# Mutating a minibinder against an Oceanimonas ribosomal subunit interface protein

Target sequence: MSIAITSHVIDITPAIRERIESRFEKLNRRQIALITPHVVIQKEGLNYQVEASAGLPGETLFAQAEDENLYAAINDLGQKLERQLTRYAEKPLAQRSQTAQPVAEQEEE

Starting minibinder, 74 residues: QDVELSPRERRAFRAFRRMLRSGGLGGPRPHIYFQRFYALRDRLRRRAKTEADRELLREIKRLLRRAAERADAD

Predicted starting complex, target first:
Amino acid sequence: MSIAITSHVIDITPAIRERIESRFEKLNRRQIALITPHVVIQKEGLNYQVEASAGLPGETLFAQAEDENLYAAINDLGQKLERQLTRYAEKPLAQRSQTAQPVAEQEEE
Amino acid sequence: QDVELSPRERRAFRAFRRMLRSGGLGGPRPHIYFQRFYALRDRLRRRAKTEADRELLREIKRLLRRAAERADAD
Repeated sequence: MSIAITSHVIDITPAIRERIESRFEKLNRRQIALITPHVVIQKEGLNYQVEASAGLPGETLFAQAEDENLYAAINDLGQKLERQLTRYAEKPLAQRSQTAQPVAEQEEE
Repeated sequence: QDVELSPRERRAFRAFRRMLRSGGLGGPRPHIYFQRFYALRDRLRRRAKTEADRELLREIKRLLRRAAERADAD
């Protein structure tokens, strides 16, 4: 899984990347395709602020978390994403799938 | 001293704001607006040298926080 990670405050070490990837691998277990997952790390004062977005069919996952400990913030972020994905997965399939028109050869009007 | 947004960036900003005002993160392809919004925020963060830049950056941060709160509350 390819995850874009942007940091405005620290270098992204292999350990940090692995922690982020681990949280997203848990999401991936539901076998719902995540579109362009992206994580941003910032710091304001003593807190690391982390945020994530990923596209879903008909919806977007988006969460933010903060903590003085970066790994704690990443773990909290992952829990929020998991909760959002669980709610998405529990919706009736017709509602979470895009409501595309039936196949039409051409659109004229 | 104003932030010079490209026409594409201005459309993305307006579309994202409209999306949030109309009920949040649902609907077709809302994610593409996040990617454009992230690019704008990153540019402003790197260039935040005027009060206009800082004001726009604060508004973007506020909009994203509201979106995260709505997503987390539901």

The target was a ribosomal subunit interface protein from Oceanimonas, possibly just one domain of it. The site centred on strands carrying target His38, Glu51, Ser53, Thr60, Phe62 and Gln64, flanked by loops and by a helix bearing target Lys80 and Arg87. The binder faced it mainly with its second and third helices.

Every structure and binding outcome here was computed, with no affinity measurement behind it. Each mutant was built on, and compared with, the best design up to that point, called the working design.

## Mutant 1: Leu25Tyr + Tyr38Gly + Ala68Phe + Ala71Asp

Binder loop residue Leu25 grazed target Glu59, Thr60 and Phe62, while Tyr38 in helix 2 lay against target His38, Glu51 and Ser53, hydrogen-bonding to the serine. In helix 3, Ala68 met target Phe62 and Gln64, and Ala71's backbone bonded to target Arg87.

The mutant was a far poorer predicted binder, with no reliable placement on the target. Losing a ring and crowding an alanine site were both plausible causes.

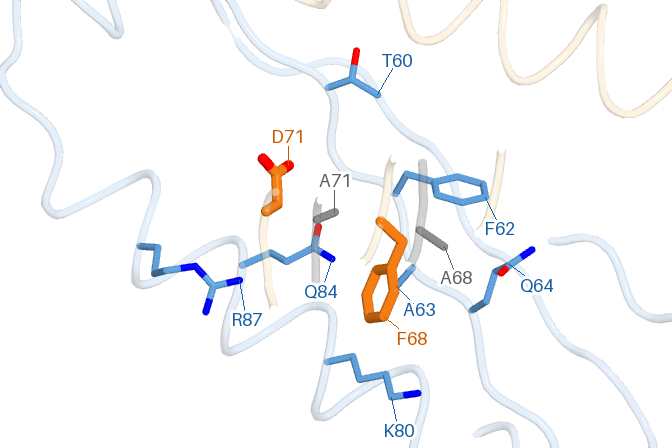
Ala68Phe and Ala71Asp near target Phe62, Gln64 and Arg87, with old side chains gray, new ones orange and target residues blue. These views use one predicted model apiece and draw its polar contacts as dashes; the text follows the consensus of the predictions, so the two can differ.

## Mutant 2: Gln35Leu + Arg36Thr

Both positions were in binder helix 2. Gln35 brushed target Thr36, and Arg36 had no consistent partner.

This pair gave a better predicted binder and became the working design. Leu35 lightly touched target Thr36 and His38, while binder Thr36 stayed clear. Leucine may have suited the flat histidine ring, though the contact was faint and neither mutation was tested alone.

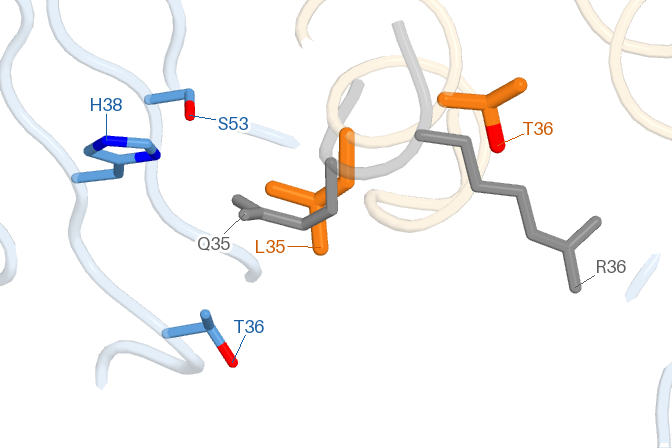
Gln35Leu and Arg36Thr with target Thr36, His38 and Ser53.

## Mutant 3: Arg11His + Tyr38Gln + Arg65Val + Ala68His

Binder Arg11, in helix 1, held no lasting contact, and Arg65 skimmed target Gln64. Tyr38 covered target Glu51, Ser53 and Phe62, and Ala68 sat against target Phe62, Ala63 and Gln64.

A much poorer predicted binder resulted, and its position was uncertain. Glutamine could still hydrogen-bond but lacked tyrosine's broad face, and histidine may have been too large for position 68.

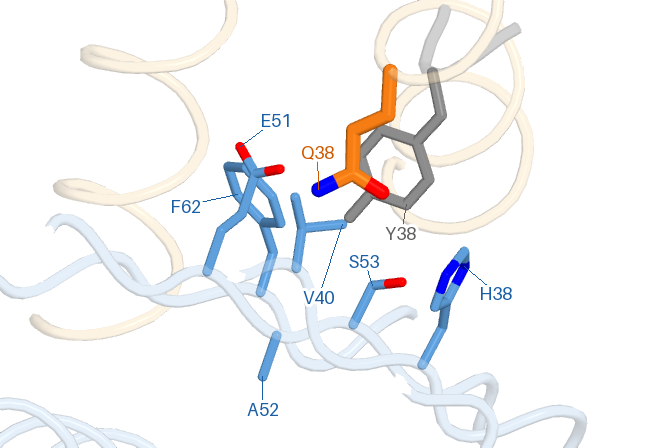
Tyr38Gln overlaid on the earlier pose, with target His38, Glu51, Ser53 and Phe62.

## Mutant 4: Arg11Met + Arg29Leu + Phe34Gln + Arg41Asn

Binder Arg11 and Arg29 had no regular partners. In helix 2, Phe34 rested on target Thr60 and Phe62, and Arg41 formed a salt bridge with target Glu51.

The combination was a far poorer predicted binder, lacking a dependable bound structure. Removing an aromatic contact and a charge pair together probably cost too much.

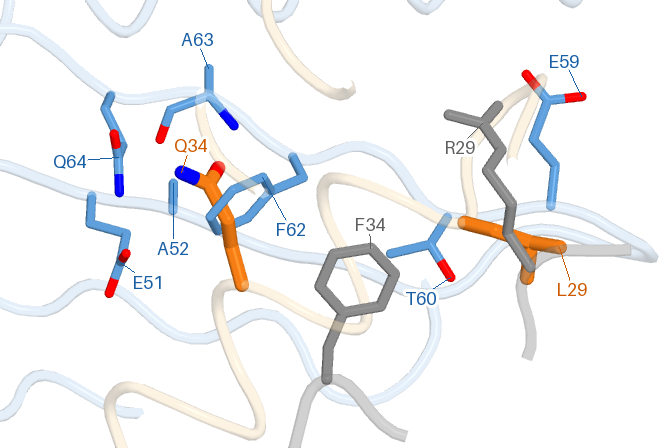
Arg29Leu and Phe34Gln overlaid on the earlier pose, near target Glu59, Thr60 and Phe62.

## Mutant 5: Ala68Val + Asp72Ala

Binder Ala68 lay against target Phe62, Ala63 and Gln64. One turn along, Asp72 touched target Lys80 and paired with target Arg83.

These mutations made a much poorer predicted binder that could not be placed reliably. Branched valine may have crowded the strand, while alanine offered the basic target helix no countercharge.

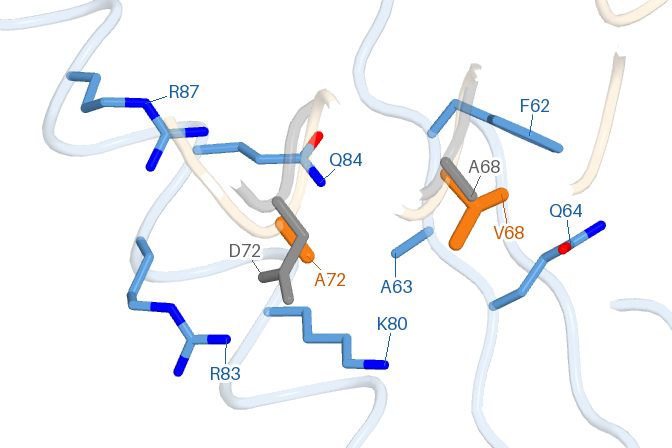
Ala68Val and Asp72Ala overlaid on the earlier pose, with target Phe62, Gln64, Lys80 and Arg83.

## Mutant 6: Gly27Lys + Pro30Ala + Arg65Asp + Asp74Ser

Binder Gly27, in a loop, grazed target Gly58 and Thr99, Pro30 grazed target Thr60, and Arg65 grazed target Gln64. The terminal Asp74 bonded through its backbone to target Arg87.

This was a poorer predicted binder. Ala30 settled against target Thr60, Ser74 kept the backbone bond, and Lys27 and Asp65 made only glancing contacts. Binder Phe34, Tyr38 and Asp72 gained contacts with target Ser53, Val40 and Gln84 respectively, but Arg45 lost its hydrogen bond to target His8. These mixed changes did not clearly explain the decline.

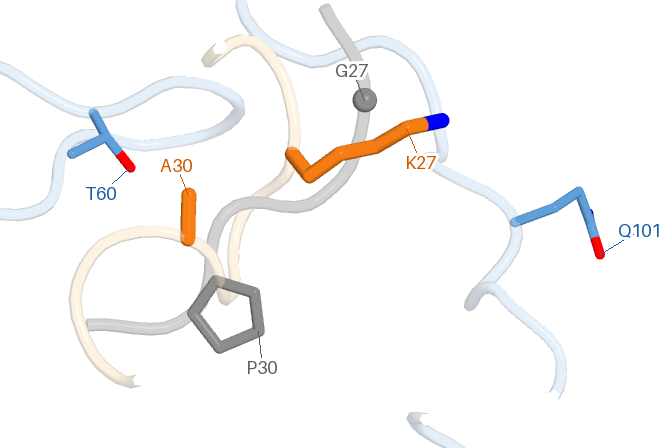
Gly27Lys and Pro30Ala near target Thr60 and Gln101, with the old binder overlaid on the new pose.

## Mutant 7: Ala68Met + Ala73Gly

Binder Ala68 contacted target Phe62, Ala63 and Gln64, whereas Ala73, at the end of helix 3, only brushed target Arg87.

The outcome was a far poorer predicted binder with no trustworthy pose. Even flexible methionine may have lacked room, and glycine could have frayed the helix end.

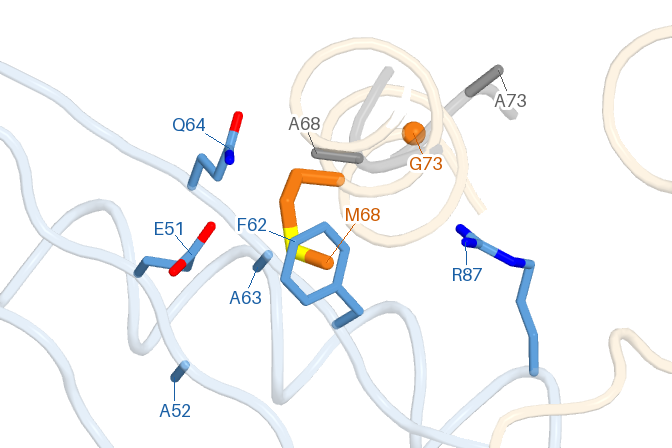
Ala68Met and Ala73Gly overlaid on the earlier pose, with target Phe62, Gln64 and Arg87.

## Mutant 8: Arg11Gln + Pro28Gly

Binder Arg11 had no persistent contact, and Pro28, at the start of helix 2, skimmed target Gly58 and Ala100.

The mutant was about as good a predicted binder as the working design, which was retained. Gln11 stayed off the target and Gly28 still grazed target Gly58, suggesting that neither original side chain contributed much.

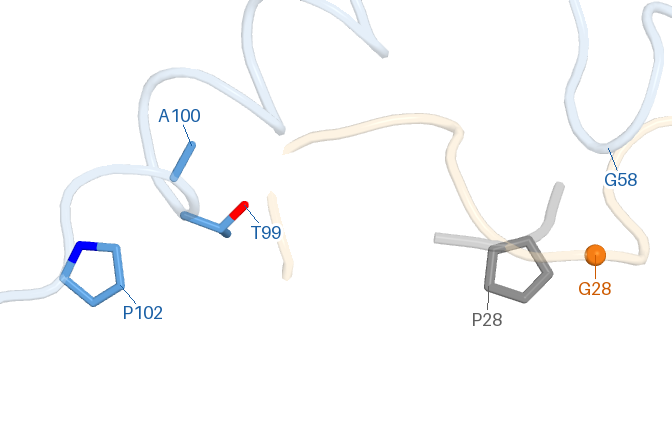
Pro28Gly beside target Gly58, Thr99 and Ala100.

## Mutant 9: Arg11Met + His31Gly + Leu64Met + Ala68Val

Binder His31 in helix 2 nestled against target Ser53, Ala54, Gly55 and Thr60, with a backbone hydrogen bond to the threonine. Leu64 and Ala68 both met target Phe62, while Arg11 lacked a partner.

Together they produced a much poorer predicted binder, without a settled binding mode. Glycine probably left a gap where histidine had covered small target residues, though Val68 was again a suspect.

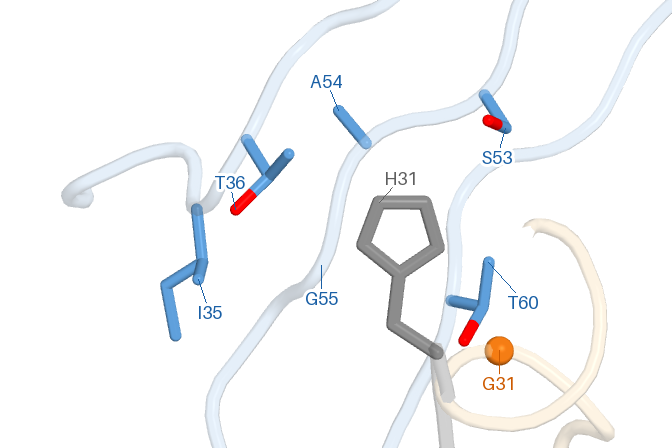
His31Gly overlaid on the earlier pose, with target Ile35, Ser53, Gly55 and Thr60.

## Mutant 10: Arg29Asn + Asp42Asn + Leu64Phe + Ala73Ile

Binder Leu64 in helix 3 leaned on target Phe62. Asp42 brushed target His8, Ala73 brushed target Arg87, and Arg29 had no stable contact.

The set yielded a poorer predicted binder. Phe64 still met target Phe62, Asn42 and Ile73 kept the faint contacts, and Asn29 grazed target Gln106. Binder Tyr38, however, lost its packing against target Glu51 and Phe62. That loss may have mattered, but could not be assigned to one mutation.

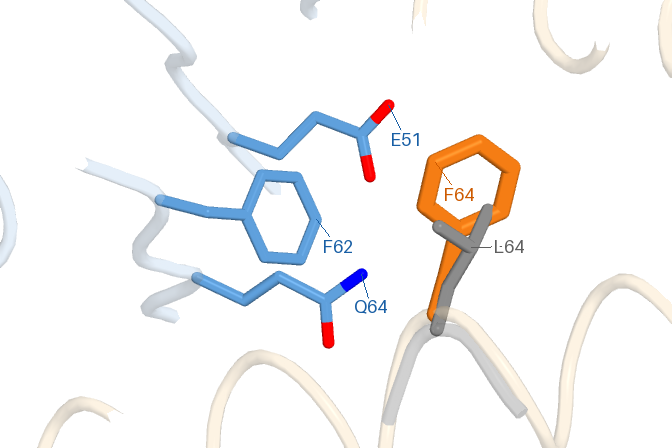
Leu64Phe with target Glu51, Phe62 and Gln64.

## Mutant 11: Tyr33Trp + Lys61Leu + Leu64Glu + Ala68Ser

Binder Tyr33 and Lys61 made no consistent contacts in the working design. Leu64 and Ala68 both rested against target Phe62.

This mutant came out a far poorer predicted binder, its pose unresolved. Glutamate and serine likely made poor neighbours for that hydrophobic ring, and target Glu51 nearby could have repelled the new acid.

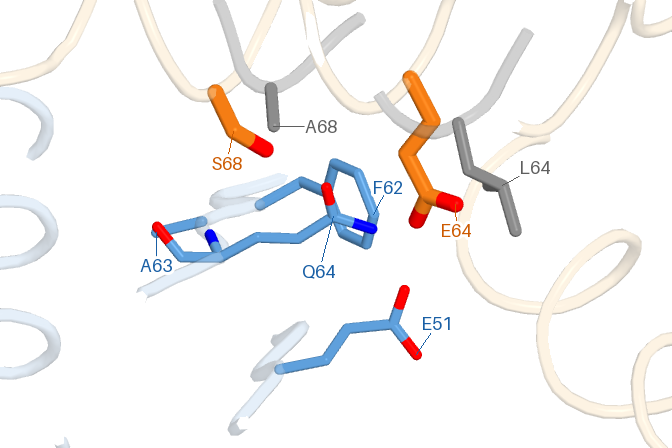
Leu64Glu and Ala68Ser overlaid on the earlier pose, with target Glu51, Phe62 and Gln64.

## Mutant 12: Arg8Leu + Leu35Ile + Ala68Gly + Ala71Glu

Binder Arg8, in helix 1, had no regular partner, and Leu35 skimmed target Thr36 and His38. Ala68 sat on the target's Phe62 strand, while Ala71 touched target Gln84 and bonded through its backbone to target Arg87.

It was a much poorer predicted binder, with no convincing complex. Glycine removed a packing methyl group and may have loosened the helix, although glutamate could also have crowded target Gln84.

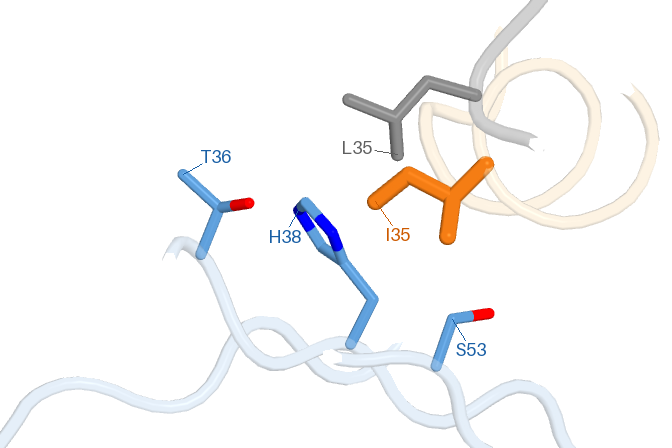
Leu35Ile near target Thr36, His38 and Ser53.

## Mutant 13: Gly27Ala + Tyr38Phe + Arg45Gln + Asp53Asn

Binder Tyr38 covered target Glu51, Ser53 and Phe62 and hydrogen-bonded to the serine. Arg45 hydrogen-bonded to target His8, Gly27 grazed target Gly58 and Thr99, and Asp53 in helix 3 had no lasting partner.

A better predicted binder emerged, and all four mutations entered the working design. Phe38 kept the packing against target Ser53 and Phe62, Gln45 brushed target His8 and Gln42, and Ala27 and Asn53 had no consistent contacts. The tyrosine hydroxyl thus appeared dispensable, but the contacts did not explain the gain.

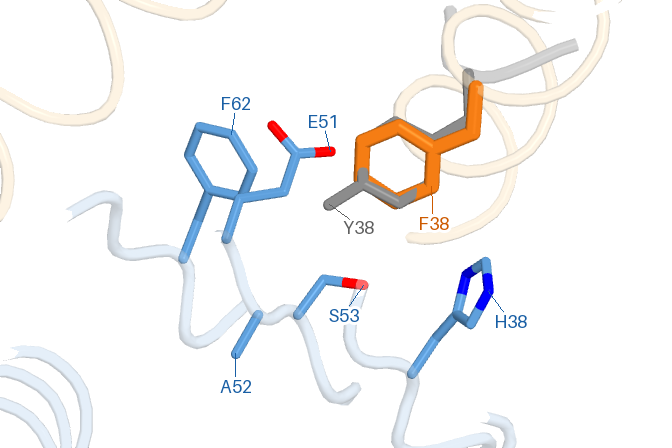
Tyr38Phe with target His38, Glu51, Ser53 and Phe62.

## Mutant 14: Phe34Ala + Phe38Gly + Ala67Glu + Asp72Ser

Binder Phe34, Phe38 and Ala67 all bordered target Phe62, with the two rings also reaching target Thr60 and Ser53 respectively. Asp72 touched target Lys80 and paired with target Arg83.

The result was a far poorer predicted binder that found no reliable position. Stripping both rings and adding a charge probably dismantled the hydrophobic patch, and the salt-bridging acid was gone too.

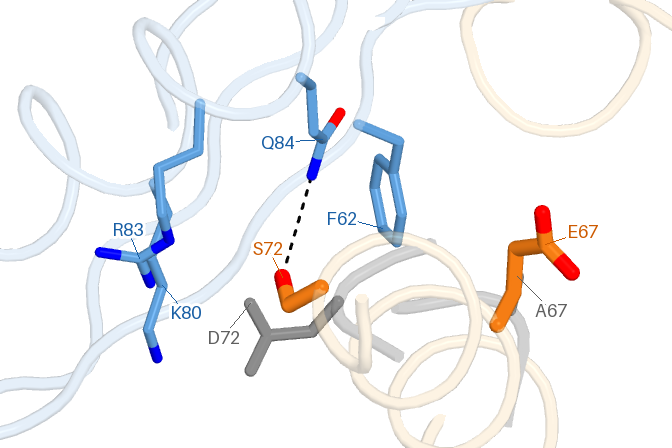
Ala67Glu and Asp72Ser with target Phe62, Lys80 and Arg83.

## Mutant 15: Leu25Ala + Ala68Val

Binder Leu25 lightly touched target Glu59 and Phe62, and Ala68 fitted against target Phe62, Ala63 and Gln64.

This pair was a much poorer predicted binder, with an uncertain pose. Valine at 68 had now accompanied a large drop in three different combinations, which suggested a tight fit there. Leu25 could still have mattered, perhaps by supporting the binder's loop.

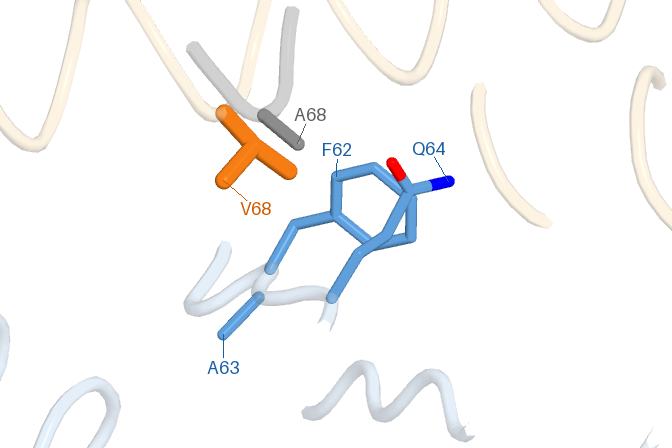
Ala68Val against target Phe62, Ala63 and Gln64.

## Mutant 16: Arg29Lys + Leu64Glu + Ala71Ser + Asp74Glu

Binder Arg29 and Ala71 made backbone hydrogen bonds to target Thr60 and Arg87 respectively. Leu64 lay on target Phe62, and Asp74 formed a salt bridge with target Arg87.

The mutant proved a far poorer predicted binder and could not be positioned with confidence. Three mutations were conservative, so the likeliest cause was the acid beside target Phe62, as in mutant 11.

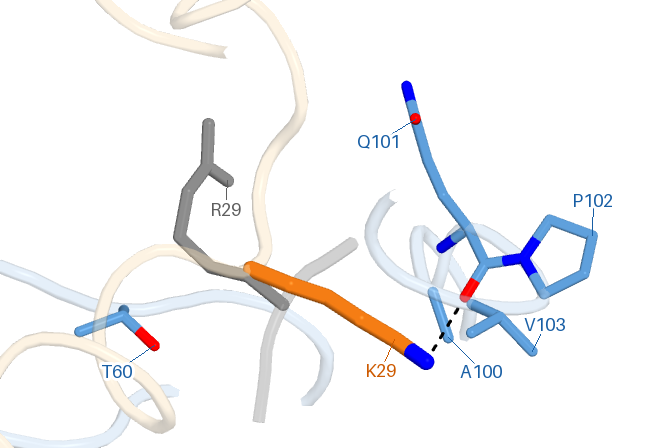
Arg29Lys near target Thr60, Gln101 and Pro102.

## Mutant 17: Ala15Gly + Pro30Ala + Leu64Phe + Asp74Gln

Binder Ala15, in helix 1, had no regular contact, and Pro30 grazed target Thr60. Leu64 rested on target Phe62, and Asp74 paired with target Arg87.

This combination was a far better predicted binder and became the working design. Phe64 spanned target Glu51 and Phe62, Ala30 settled onto target Thr60, Gln74 lay against target Arg87, and Gly15 stayed clear. Binder Ala27 gained a backbone bond to target Thr60, Pro28 met target Gly58, and His31 bonded to the backbone of target Ile35. Binder Phe38 lost contact with target Phe62, and Asp72 lost its bridge to target Arg83.

Closer seating of helix 2 and broader coverage by Phe64 may have explained the gain. Yet Pro30Ala and Leu64Phe had each appeared in a poorer mutant, so any benefit seemed to depend on the accompanying mutations.

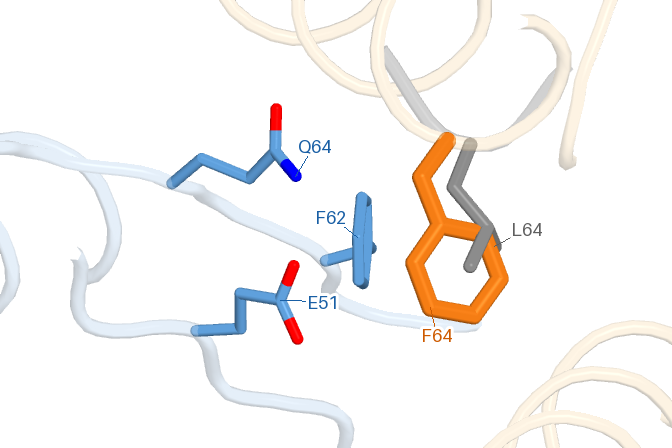
Leu64Phe beside target Glu51, Phe62 and Gln64.

## The final design and what the target wanted

Mutant 17, which also carried the mutations of mutants 2 and 13, was the best overall. It was a far better predicted binder than the start, with a confidently modelled interface.

Final sequence: QDVELSPRERRAFRGFRRMLRSGGLGAPRAHIYFLTFFALRDRLQRRAKTEANRELLREIKRLFRRAAERADAQ

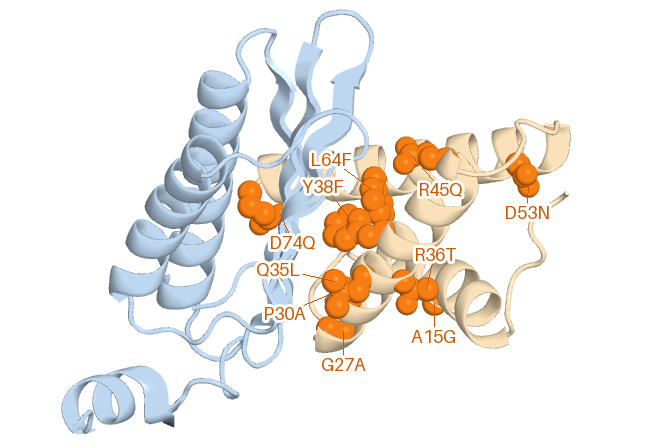
The final complex, with the target pale blue, the binder pale orange and side chains differing from the start shown as orange spheres.

The predictions favored hydrophobic cover over the target's strands, especially around its Phe62. Binder Phe34 and Phe64 met that ring, Phe38 covered target His38, Val40 and Ser53, and Leu35 also reached target His38. Small Ala67 and Ala68 fitted beside target Phe62. Every mutant that replaced Ala68, whether with something larger, smaller or more polar, was a far poorer predicted binder, although none changed it alone.

Toward the target's loops, the models favored Ala30 against target Thr60, and His31 lying over target Ala54 and Gly55 while hydrogen-bonding to target Thr36 and Ser53. Polar residues lined the rim: binder Arg41, Lys61 and Asp72 paired with target Glu51, Glu44 and Lys80 respectively, Asp42 and Gln45 bonded to target His8, and Gln74 lay against target Arg87.

With the caveat that mutations always came in groups, the predictions argued against removing the rings at binder positions 31, 34 and 38, placing acids at 64, 67 or 71, dropping the charges at 41 and 72, or replacing Ala68.